Biochemist: The site centres on an aspartate, a charged residue set among leucines on one of the target's helices. The target is a RelE/ParE family toxin of a type II toxin-antitoxin system from an unclassified Zunongwangia, possibly just one domain of it, and the binder is an antibody Fv.

Target: MAFKILITTEAKVDIAEGVEWYEDKSAGLGEKFLQDLDLQLNYISRFPEHFQTRDTGFREIGLDKFPYVIVYVFKSNNVIILAVFNTYQDPTKKP

Starting heavy and light chains: VH: EVQLLESGGGLVQPGGSLRLSCAASGLTEVGTGLTWVRQAPGKGLEWVSGIDDSSGTKYYADSVKGRFTISRDNSKNTLYLQMNSLRAEDTAVYYCAKYYISLTGLAYWGQGTLVTVSS VL: DIQMTQSPSSLSASVGDRVTITCRSSQGLKFELAWYQQKPEKAPQSLIYAVRFKFSGVPSRFSGSGSGTDFTLTISNLQPEDFATYYCQQSYDDPLTFGGGTKVEIK

Predicted complex (target, then binder):
Amino acid sequence: MAFKILITTEAKVDIAEGVEWYEDKSAGLGEKFLQDLDLQLNYISRFPEHFQTRDTGFREIGLDKFPYVIVYVFKSNNVIILAVFNTYQDPTKKP
Amino acid sequence: EVQLLESGGGLVQPGGSLRLSCAASGLTEVGTGLTWVRQAPGKGLEWVSGIDDSSGTKYYADSVKGRFTISRDNSKNTLYLQMNSLRAEDTAVYYCAKYYISLTGLAYWGQGTLVTVSS
Amino acid sequence: DIQMTQSPSSLSASVGDRVTITCRSSQGLKFELAWYQQKPEKAPQSLIYAVRFKFSGVPSRFSGSGSGTDFTLTISNLQPEDFATYYCQQSYDDPLTFGGGTKVEIK
């Protein structure tokens, strides 16, 4: 049984910016980024508590082939996606 | 590469039934959704029904609720639309389309299959 | 349901022209708006998602803009292959709804 995924406006902007950036690098790379994202989203929809909460109280799952993490919480039977963060970015900009 | 191939359209009398199929290939994982969108001759696009792959939740437009049933066979990577109690206003080209959970639009479209409902 | 109103319903333009198509929603969408192109007798093709981001393979002459309830698709330097009908679509709330379409015809 899978839980509902809710993506914040901020996280949707993160995703769109990542797709645009990779598509600018090579045609079709933005789609591969999206596929990796949806693979990880599907996993945490089934196993939201597999990853431990960090000191922030948030959970993280890394993408398989891209240097990004999905920052989320599991609350009231919903997986709430807070950010999609490039791991080369300044960590002080994470939520 | 994602490809969507619809089949099952044809001519049917009012009150009849048809089952549409959409064979999907190039999908590597679930967590995405598939949907049916129709277009009556000379008209615009109308969303009909969708299914969320991860949750299995099914959605229907009011115009088809109780008459159409969406389903998916994961072992065959195939989406179905069972259409019952068909009416003339259901005459349209039916497209299968795919979206990602993380994307705000339909990313891929099939070529469509024509359903004609006439006496 | 969110109502989507496109204008104009049709237009005629010459190759090389700059064309704008507008889409207005009955309530705010934030950025959950997409654009599709449909050539005669063909399936729709995806152009723009999230207001302004192009799908893979979409030429640079296509751009999207807007916010709130007012959105625009712009085609700069119109080409013969851009002769098609264009649809906007919101994904902010169920059911998904489309605009009525804008047919672009070459003079």
């Amino acid at each position: 049984m899978a839980f509902k995924i809710l993506i914040t406006t901020e996280a949707k902007v993160d995703i769109a910016e990542g797709v645009e950036w990779y598509e600018d690098k090579s045609a079709g790379l933005g789609e591969k980024f999206l596929q990796d994202l949806d693979l990880q989203l599907n996993y945490i929809s089934r196993f939201p508590e597999h990853f431990q909460t960090r000191d922030t109280g948030f959970r993280e799952i890394g993408l398989d082939k891209f240097p990004y993490v999905i920052v989320y919480v599991f609350k009231s039977n919903n997986v709430i996606i807070l950010a999609v963060f490039n791991t080369y970015q300044d960590p002080t900009k994470k939520p | 590469e994602v490809q969507l191939l619809e089949s099952g359209g044809g001519l049917v009398q009012p009150g009849g039934s048809l089952r549409l199929s959409c064979a999907a290939s190039g999908l590597t994982e679930v967590g995405t959704g598939l949907t049916w969108v129709r277009q009556a001759p000379g008209k615009g696009l109308e969303w009909v029904s969708g299914i969320d792959d991860s949750s299995g939740t099914k959605y229907y437009a009011d115009s088809v609720k109780g008459r159409f049933t969406i389903s998916r066979d994961n072992s065959k990577n195939t989406l179905y639309l069972q259409m019952n109690s068909l009416r003339a206003e259901d005459t349209a080209v039916y497209y299968c389309a795919k979206y990602y959970i993380s994307l705000t639009g339909l990313a891929y479209w099939g070529q469509g299959t024509l359903v004609t409902v006439s006496s | 349901d969110i109502q989507m109103t496109q204008s104009p319903s049709s237009l005629s333009a010459s190759v090389g022209d700059r064309v704008t198509i507008t889409c207005r929603s009955s309530q705010g969408l934030k950025f959950e708006l997409a654009w599709y192109q449909q050539k005669p007798e063909k399936a729709p093709q995806s152009l723009i998602y999230a207001v302004r981001f192009k799908f893979s393979g979409v030429p640079s002459r296509f751009s999207g803009s807007g916010s709130g309830t007012d959105f625009t698709l712009t085609i700069s330097n119109l080409q013969p292959e851009d002769f098609a009908t264009y649809y906007c679509q919101q994904s902010y709330d169920d059911p998904l709804t489309f605009g009525g379409g804008t047919k672009v015809e070459i003079k």

Structural biologist: Every structure and outcome here comes from computed models, with nothing measured. Numbering is sequential along each chain. That aspartate is the target's Asp38, and heavy CDR3 lies against it and its neighbours Glu31, Leu34 and Gln35. The light chain follows another helix, from target Thr9 to Glu23.

Biochemist: The first step is heavy Tyr100Arg, in CDR3. The tyrosine rests against target Gln35 and Asp38.

Structural biologist: Affinity is expected to stay about the same. Arginine forms salt bridges with target Glu31 and Asp38 and touches Leu34, but the binder shifts, and heavy Ile101 and Ser102 lose their backbone hydrogen bonds to Asp38. Gains and losses probably cancel, so the starting design remains the parent sequence.

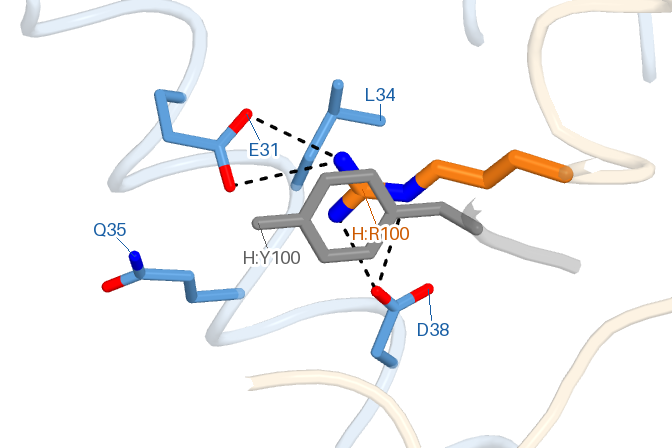
Heavy Tyr100Arg beside target Glu31, Leu34, Gln35 and Asp38, with the old side chain gray, the new one orange and target residues blue. Throughout, dashed lines are the polar contacts of just the one model drawn; the discussion ignores those that don't recur across predictions.

Biochemist: What about heavy Tyr108His? This CDR3 tyrosine lies against target Glu31 and hydrogen bonds to it.

Structural biologist: That is expected to enhance affinity, and it enters the parent sequence. Histidine keeps both interactions, while heavy Tyr100 now also touches and hydrogen bonds to Glu31, and heavy Thr28 meets target Gln35. The smaller ring may let its neighbours settle closer to the helix.

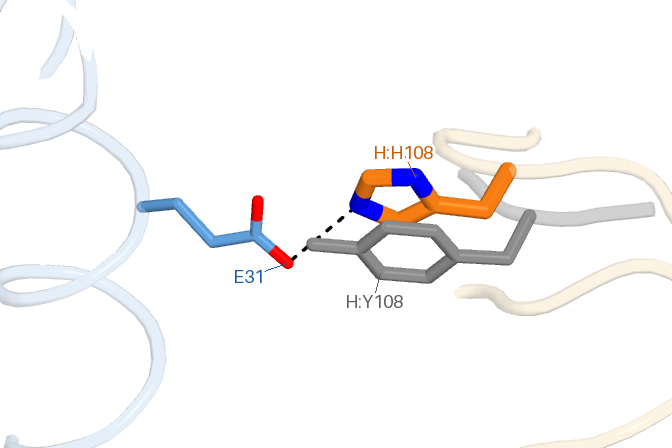
Heavy Tyr108His next to target Glu31.

Biochemist: Heavy Gly31Val adds a side chain in CDR1, where the glycine only grazes target Asn42.

Structural biologist: No real change in affinity is expected. Valine finds no lasting contact with the target, so its added nonpolar surface seems to go unused. Glycine stays.

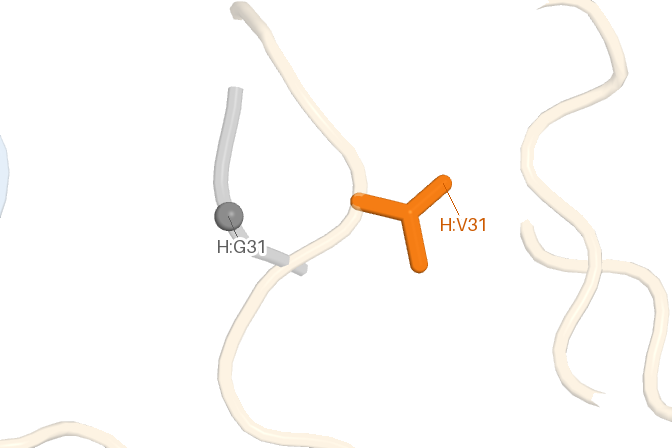
Heavy Gly31Val, with the old binder laid onto the new pose and no target residue near enough to draw.

Biochemist: Take heavy Ser54Ile + heavy Ser102Ala. Ser54, in CDR2, skims target residues Ala2 through Ile5 and Ser45, while Ser102, in CDR3, sits against target Ile15.

Structural biologist: Together they are expected to enhance affinity, and both are carried forward. Ile54 packs against target Ile5 and Ser45, although heavy Ile101 loses touch with Ile5. Ala102 contacts target Ile15 and Leu37, and its backbone hydrogen bonds to Asp38. Each edit puts a nonpolar group against nonpolar surface, a plausible benefit, but their contributions can't be separated.

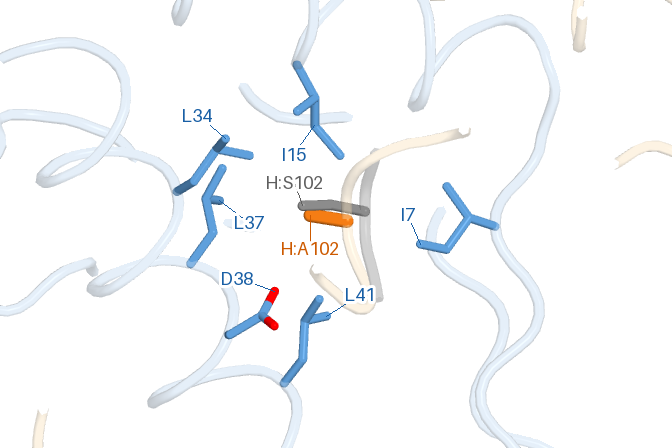
Heavy Ser102Ala among target Ile15, Leu34, Leu37 and Asp38.

Biochemist: And light Tyr49Arg? That framework tyrosine covers target Ala16 and Val19.

Structural biologist: It is expected to reduce affinity, so the parent sequence keeps tyrosine. Arginine holds on to Val19 but leaves Ala16, and it makes no salt bridge with nearby target Glu20. An unpaired charge probably sits poorly on this nonpolar patch.

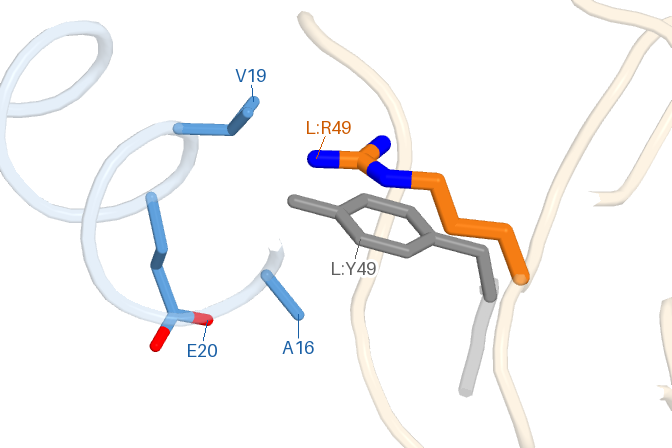
Light Tyr49Arg near target Ala16, Val19 and Glu20.

Biochemist: How does heavy Tyr100Asp fare? The tyrosine now spans target Glu31, Leu34, Gln35 and Asp38, with a hydrogen bond to Glu31.

Structural biologist: This is expected to reduce affinity sharply, and it is dropped. The model can't place the binder with confidence, so there are no new contacts to trust. Presumably a short acid both gives up the ring's broad packing and repels target Glu31 and Asp38.

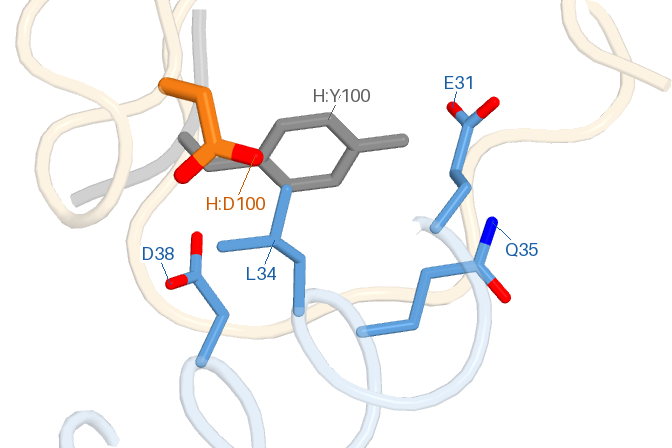
Heavy Tyr100Asp, laid onto the earlier design's pose, with target Glu31, Leu34, Gln35 and Asp38.

Biochemist: Next door is heavy Ile101Leu. The isoleucine packs against target Asp38 and Leu41, and its backbone hydrogen bonds to Asp38.

Structural biologist: The swap is expected to reduce affinity, and isoleucine stays. Leucine makes the same contacts, and heavy Asp53 even ends its close approach to the like-charged target Asp38. The contacts don't explain the loss, though the different branching may fit less snugly.

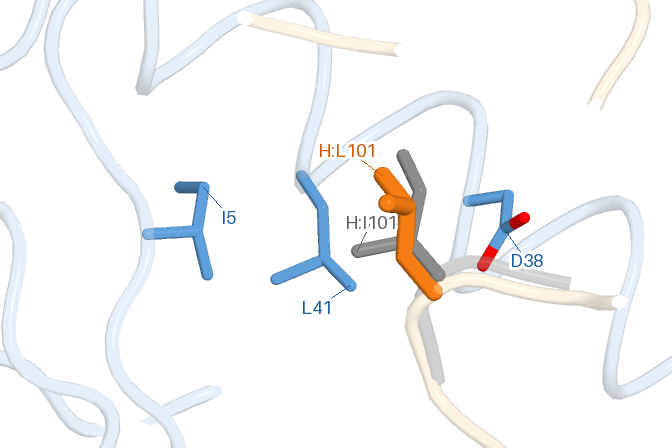
Heavy Ile101Leu with target Ile5, Asp38 and Leu41.

Biochemist: Heavy Tyr100Lys puts a positive charge in place of the ring that runs from target Glu31 to Asp38. What happens?

Structural biologist: It is expected to reduce affinity greatly, and is set aside. Again the binder's placement is too uncertain to read. Opposite charge alone evidently doesn't suffice. Arginine roughly broke even on the starting design, perhaps because its flat, broad tip can stand in for a ring in a way lysine's cannot.

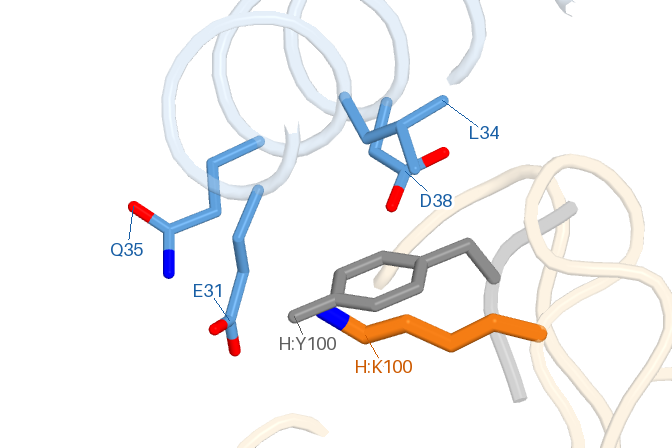
Heavy Tyr100Lys beside target Glu31, Leu34, Gln35 and Asp38.

Biochemist: Now heavy Ala102Val. Alanine nestles against target Ile15 and Leu37, with its backbone bonded to Asp38.

Structural biologist: That is expected to reduce affinity by a wide margin, so alanine remains. Valine keeps Ile15 and Leu37 and reaches target Ile7, but the backbone hydrogen bond disappears, and heavy Tyr100 stops packing against target Glu31 and Gln35. The branched side chain likely props the loop away from the helix.

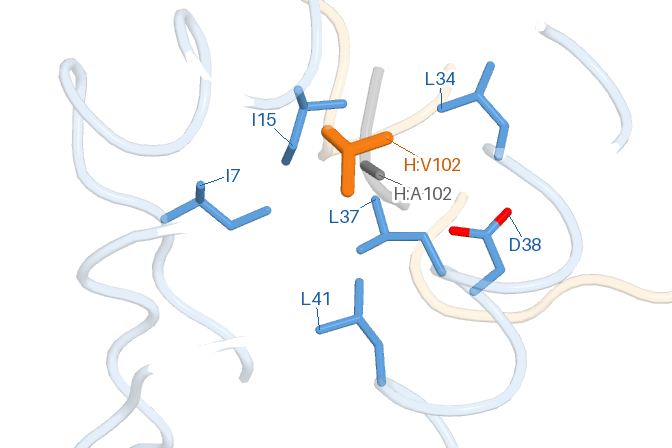
Heavy Ala102Val among target Ile7, Ile15, Leu37 and Asp38.

Biochemist: What of heavy Gly26Thr, in CDR1? The glycine just brushes target Gln35.

Structural biologist: The edit is expected to reduce affinity and isn't kept. Threonine makes no stable contact, although heavy Glu29 gains a hydrogen bond to Gln35. The contacts offer no clear cause; a branched residue may strain this part of the loop.

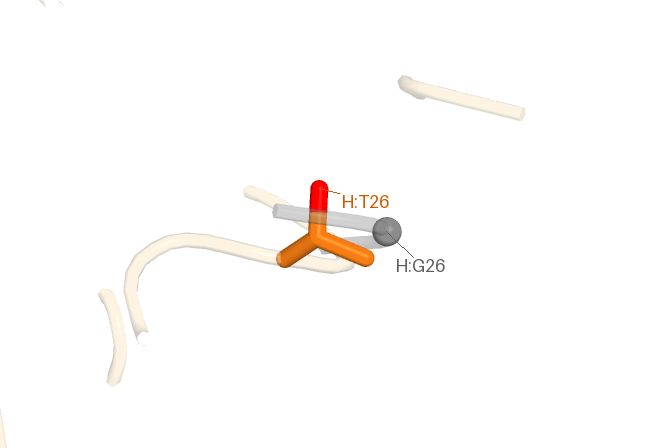
Heavy Gly26Thr, with no target residue close enough to show.

Biochemist: Heavy Ile101Val shortens the side chain lying against target Asp38 and Leu41.

Structural biologist: Trimming it is expected to reduce affinity, and the parent sequence is unchanged. The backbone bond to Asp38 survives, but packing against Asp38 and Leu41 goes, and heavy Ile54 leaves target Ser45. Taken with leucine, this suggests that both the length and the shape of isoleucine matter.

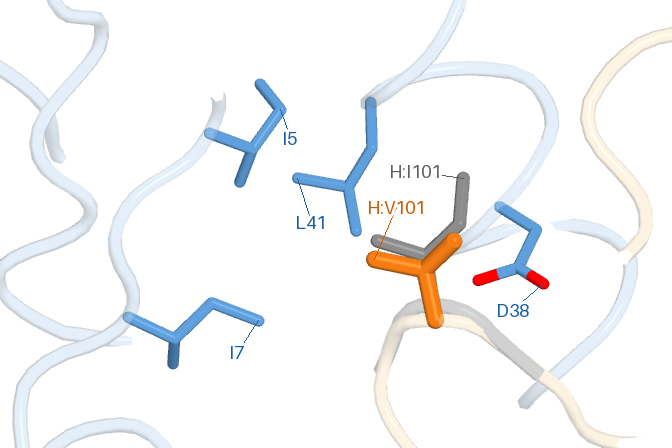
Heavy Ile101Val with target Ile5, Ile7, Asp38 and Leu41.

Biochemist: Consider light Lys30Gly + light Phe53Tyr. The CDR1 lysine hardly reaches target Thr9, and the CDR2 phenylalanine lies across target Ala16, Glu17 and Glu20.

Structural biologist: The pair is expected to leave affinity essentially unchanged, and neither is adopted. Gly30 has no regular contact, and Tyr53 covers the same residues as phenylalanine. It seems the lysine offers little and the ring does the same job either way.

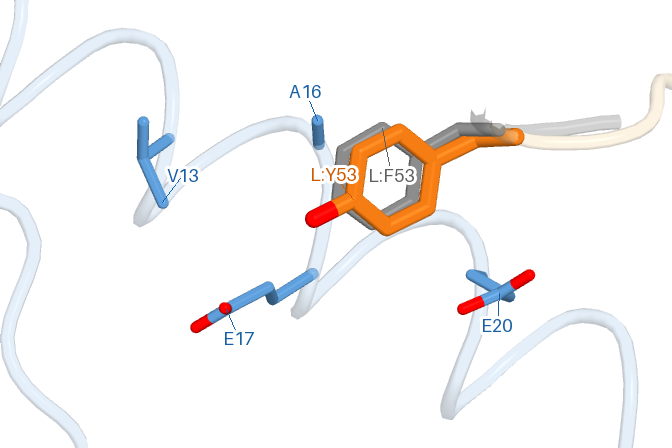
Light Phe53Tyr over target Ala16, Glu17 and Glu20.

Biochemist: And heavy Gly26Ala + light Tyr49Gly? The glycine grazes target Gln35, while the tyrosine covers target Ala16 and Val19.

Structural biologist: Little change in affinity is expected, so the parent sequence stands. Ala26 still only grazes Gln35, and Gly49 loses hold of the target. Heavy Ile54 also leaves target Ile5, and heavy Thr104 leaves target Lys12, while heavy Asp53 moves off target Asp38. The contacts don't fully account for the tie. Light Tyr49 may be dispensable, with arginine's cost coming from its charge, but the accompanying edit could mask a loss.

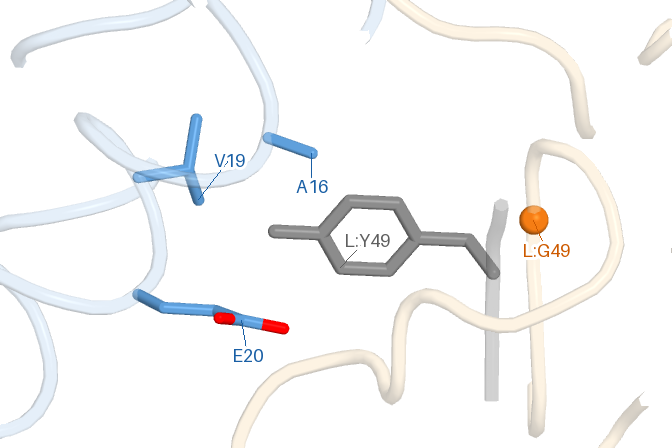
Light Tyr49Gly near target Ala16, Val19 and Glu20.

Biochemist: Light Phe31Ile changes a CDR1 residue that rests on target Thr9.

Structural biologist: This step is expected to enhance affinity substantially, and it joins the parent sequence. Isoleucine keeps Thr9 and also packs against target Lys12, the salt bridge partner of light Glu32. A compact branched group may fit the lysine's nonpolar stem better than a rigid ring. That is tentative, since phenylalanine also touched Lys12 in the starting design.

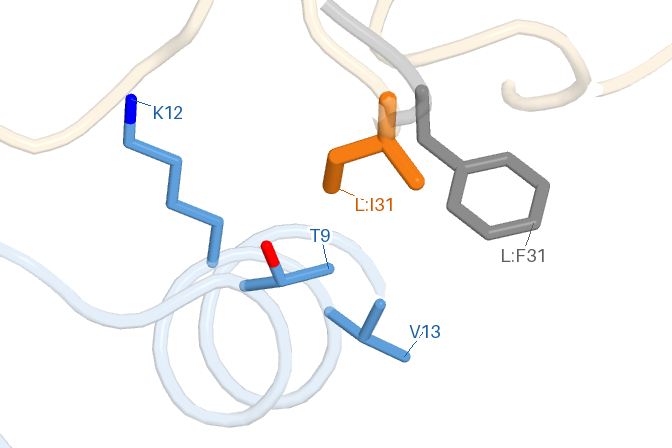
Light Phe31Ile against target Thr9, Lys12 and Val13.

Biochemist: How about heavy Gly33Tyr + light Phe53Tyr? The CDR1 glycine has no consistent contact, and the phenylalanine now lies on target Ala16 and Glu17.

Structural biologist: Affinity is expected to hold roughly level, and neither edit is kept. Heavy Tyr33 only skims target Asp38 and Asn42. Light Tyr53 adds contact with target Glu20 and a hydrogen bond to Glu17, and heavy Ile101 reaches target Ile5, but light Tyr49 loses a hydrogen bond it had formed to the backbone of Ala16. These changes may offset one another.

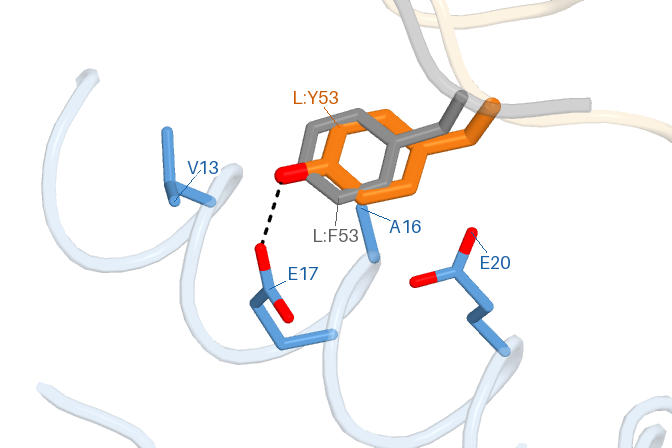
Light Phe53Tyr alongside target Val13, Ala16, Glu17 and Glu20.

Biochemist: Take heavy Ala102Ser + light Tyr49Trp. Alanine touches target Ile15 and Leu37 and bonds through its backbone to Asp38. Tyrosine lies on target Ala16 and bonds to its backbone.

Structural biologist: The combination is expected to reduce affinity and is left behind. Serine keeps alanine's contacts and adds a hydrogen bond to Asp38. Tryptophan spreads over target Ile15, Ala16 and Val19 but loses the bond to Ala16. Burying a hydroxyl, crowding by the larger ring or losing that bond could be responsible, so neither edit can be singled out.

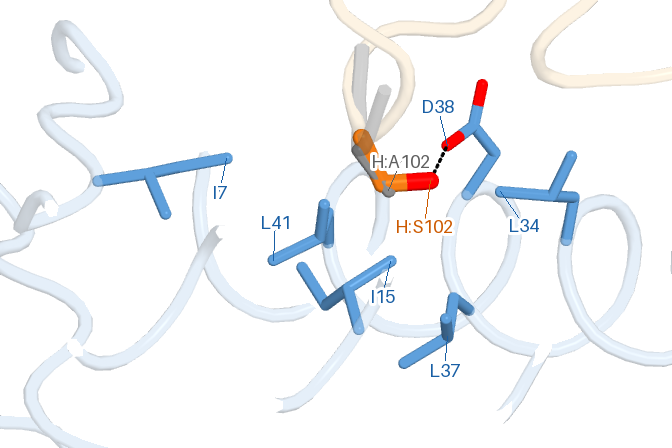
Heavy Ala102Ser among target Ile15, Leu34, Leu37 and Asp38.

Biochemist: Heavy Leu103Ile rearranges the CDR3 side chain that meets target Leu34.

Structural biologist: It is expected to make little difference to affinity, and leucine stays. Isoleucine packs against Leu34 too, though light Tyr49 loses its bond to target Ala16. This spot appears less particular about branching than heavy position 101.

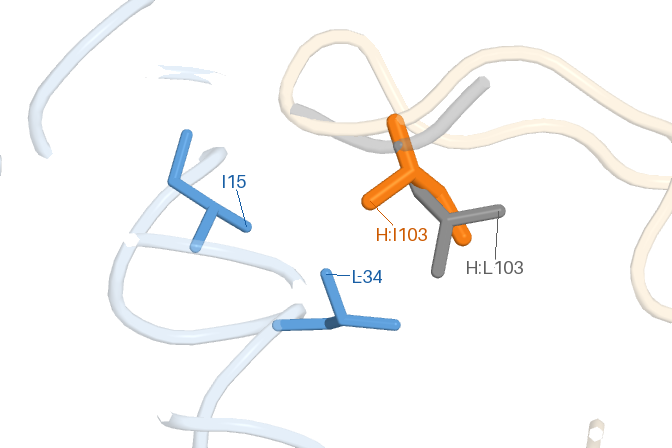
Heavy Leu103Ile near target Ile15 and Leu34.

Biochemist: What about heavy Tyr100Arg + heavy Ala102Ile? The tyrosine contacts target Glu31, Leu34, Gln35 and Asp38, and the alanine contacts target Ile15, Leu37 and, through its backbone, Asp38.

Structural biologist: Those are expected to reduce affinity severely, and both are discarded. The binder shifts, leaving Arg100 with just a salt bridge to Asp38. Ile102 touches target Ile7 and Asp38 but gives up Ile15, Leu37 and the backbone bond. Heavy Thr28 and Ile54 also lose contacts. The valine result makes crowding at position 102 a likely contributor, though arginine may share the blame.

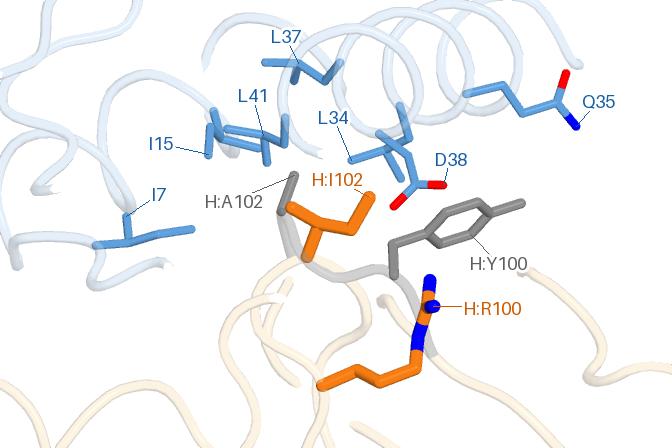
Heavy Tyr100Arg + heavy Ala102Ile with target Ile7, Ile15, Leu34, Leu37 and Asp38.

Biochemist: Which design comes out best overall?

Structural biologist: The one carrying heavy Ser54Ile + heavy Ser102Ala + heavy Tyr108His + light Phe31Ile. It is expected to enhance affinity greatly over the start, and its interface is modelled with confidence.

Final heavy and light chains: VH: EVQLLESGGGLVQPGGSLRLSCAASGLTEVGTGLTWVRQAPGKGLEWVSGIDDISGTKYYADSVKGRFTISRDNSKNTLYLQMNSLRAEDTAVYYCAKYYIALTGLAHWGQGTLVTVSS VL: DIQMTQSPSSLSASVGDRVTITCRSSQGLKIELAWYQQKPEKAPQSLIYAVRFKFSGVPSRFSGSGSGTDFTLTISNLQPEDFATYYCQQSYDDPLTFGGGTKVEIK

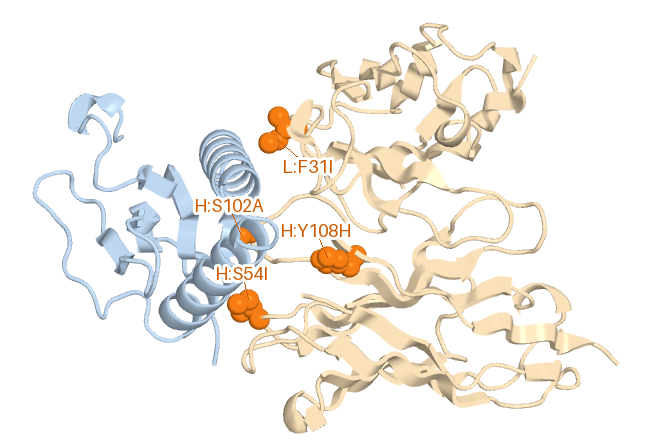
The whole final complex, with the target pale blue, the binder pale orange and side chains that differ from the start as orange spheres.

Biochemist: So what does this target want from a binder?

Structural biologist: The predictions favor a closely fitted heavy CDR3 whose backbone hydrogen bonds to target Asp38 from positions 101 and 102. They favor tyrosine at heavy 100, lying along the helix, and isoleucine at heavy 101, against target Leu41. Heavy 102 suits a small side chain such as alanine, facing target Ile15 and Leu37. Heavy 103 takes leucine or isoleucine against target Leu34, and histidine at heavy 108 pairs with target Glu31.

Around that core, they favor isoleucine at light 31 against target Thr9 and Lys12, beside the salt bridge from light Glu32. Isoleucine at heavy 54 fits near target Ile5, though its benefit is seen only together with heavy Ala102. Either phenylalanine or tyrosine appears acceptable at light 53.

They disfavor aspartate or lysine at heavy 100, leucine or valine at heavy 101, branched bulk at heavy 102, threonine at heavy 26 and arginine at light 49. Although the site is acidic, added positive charge brings no predicted gain in these steps, and the modelled improvements appear to come from better fit.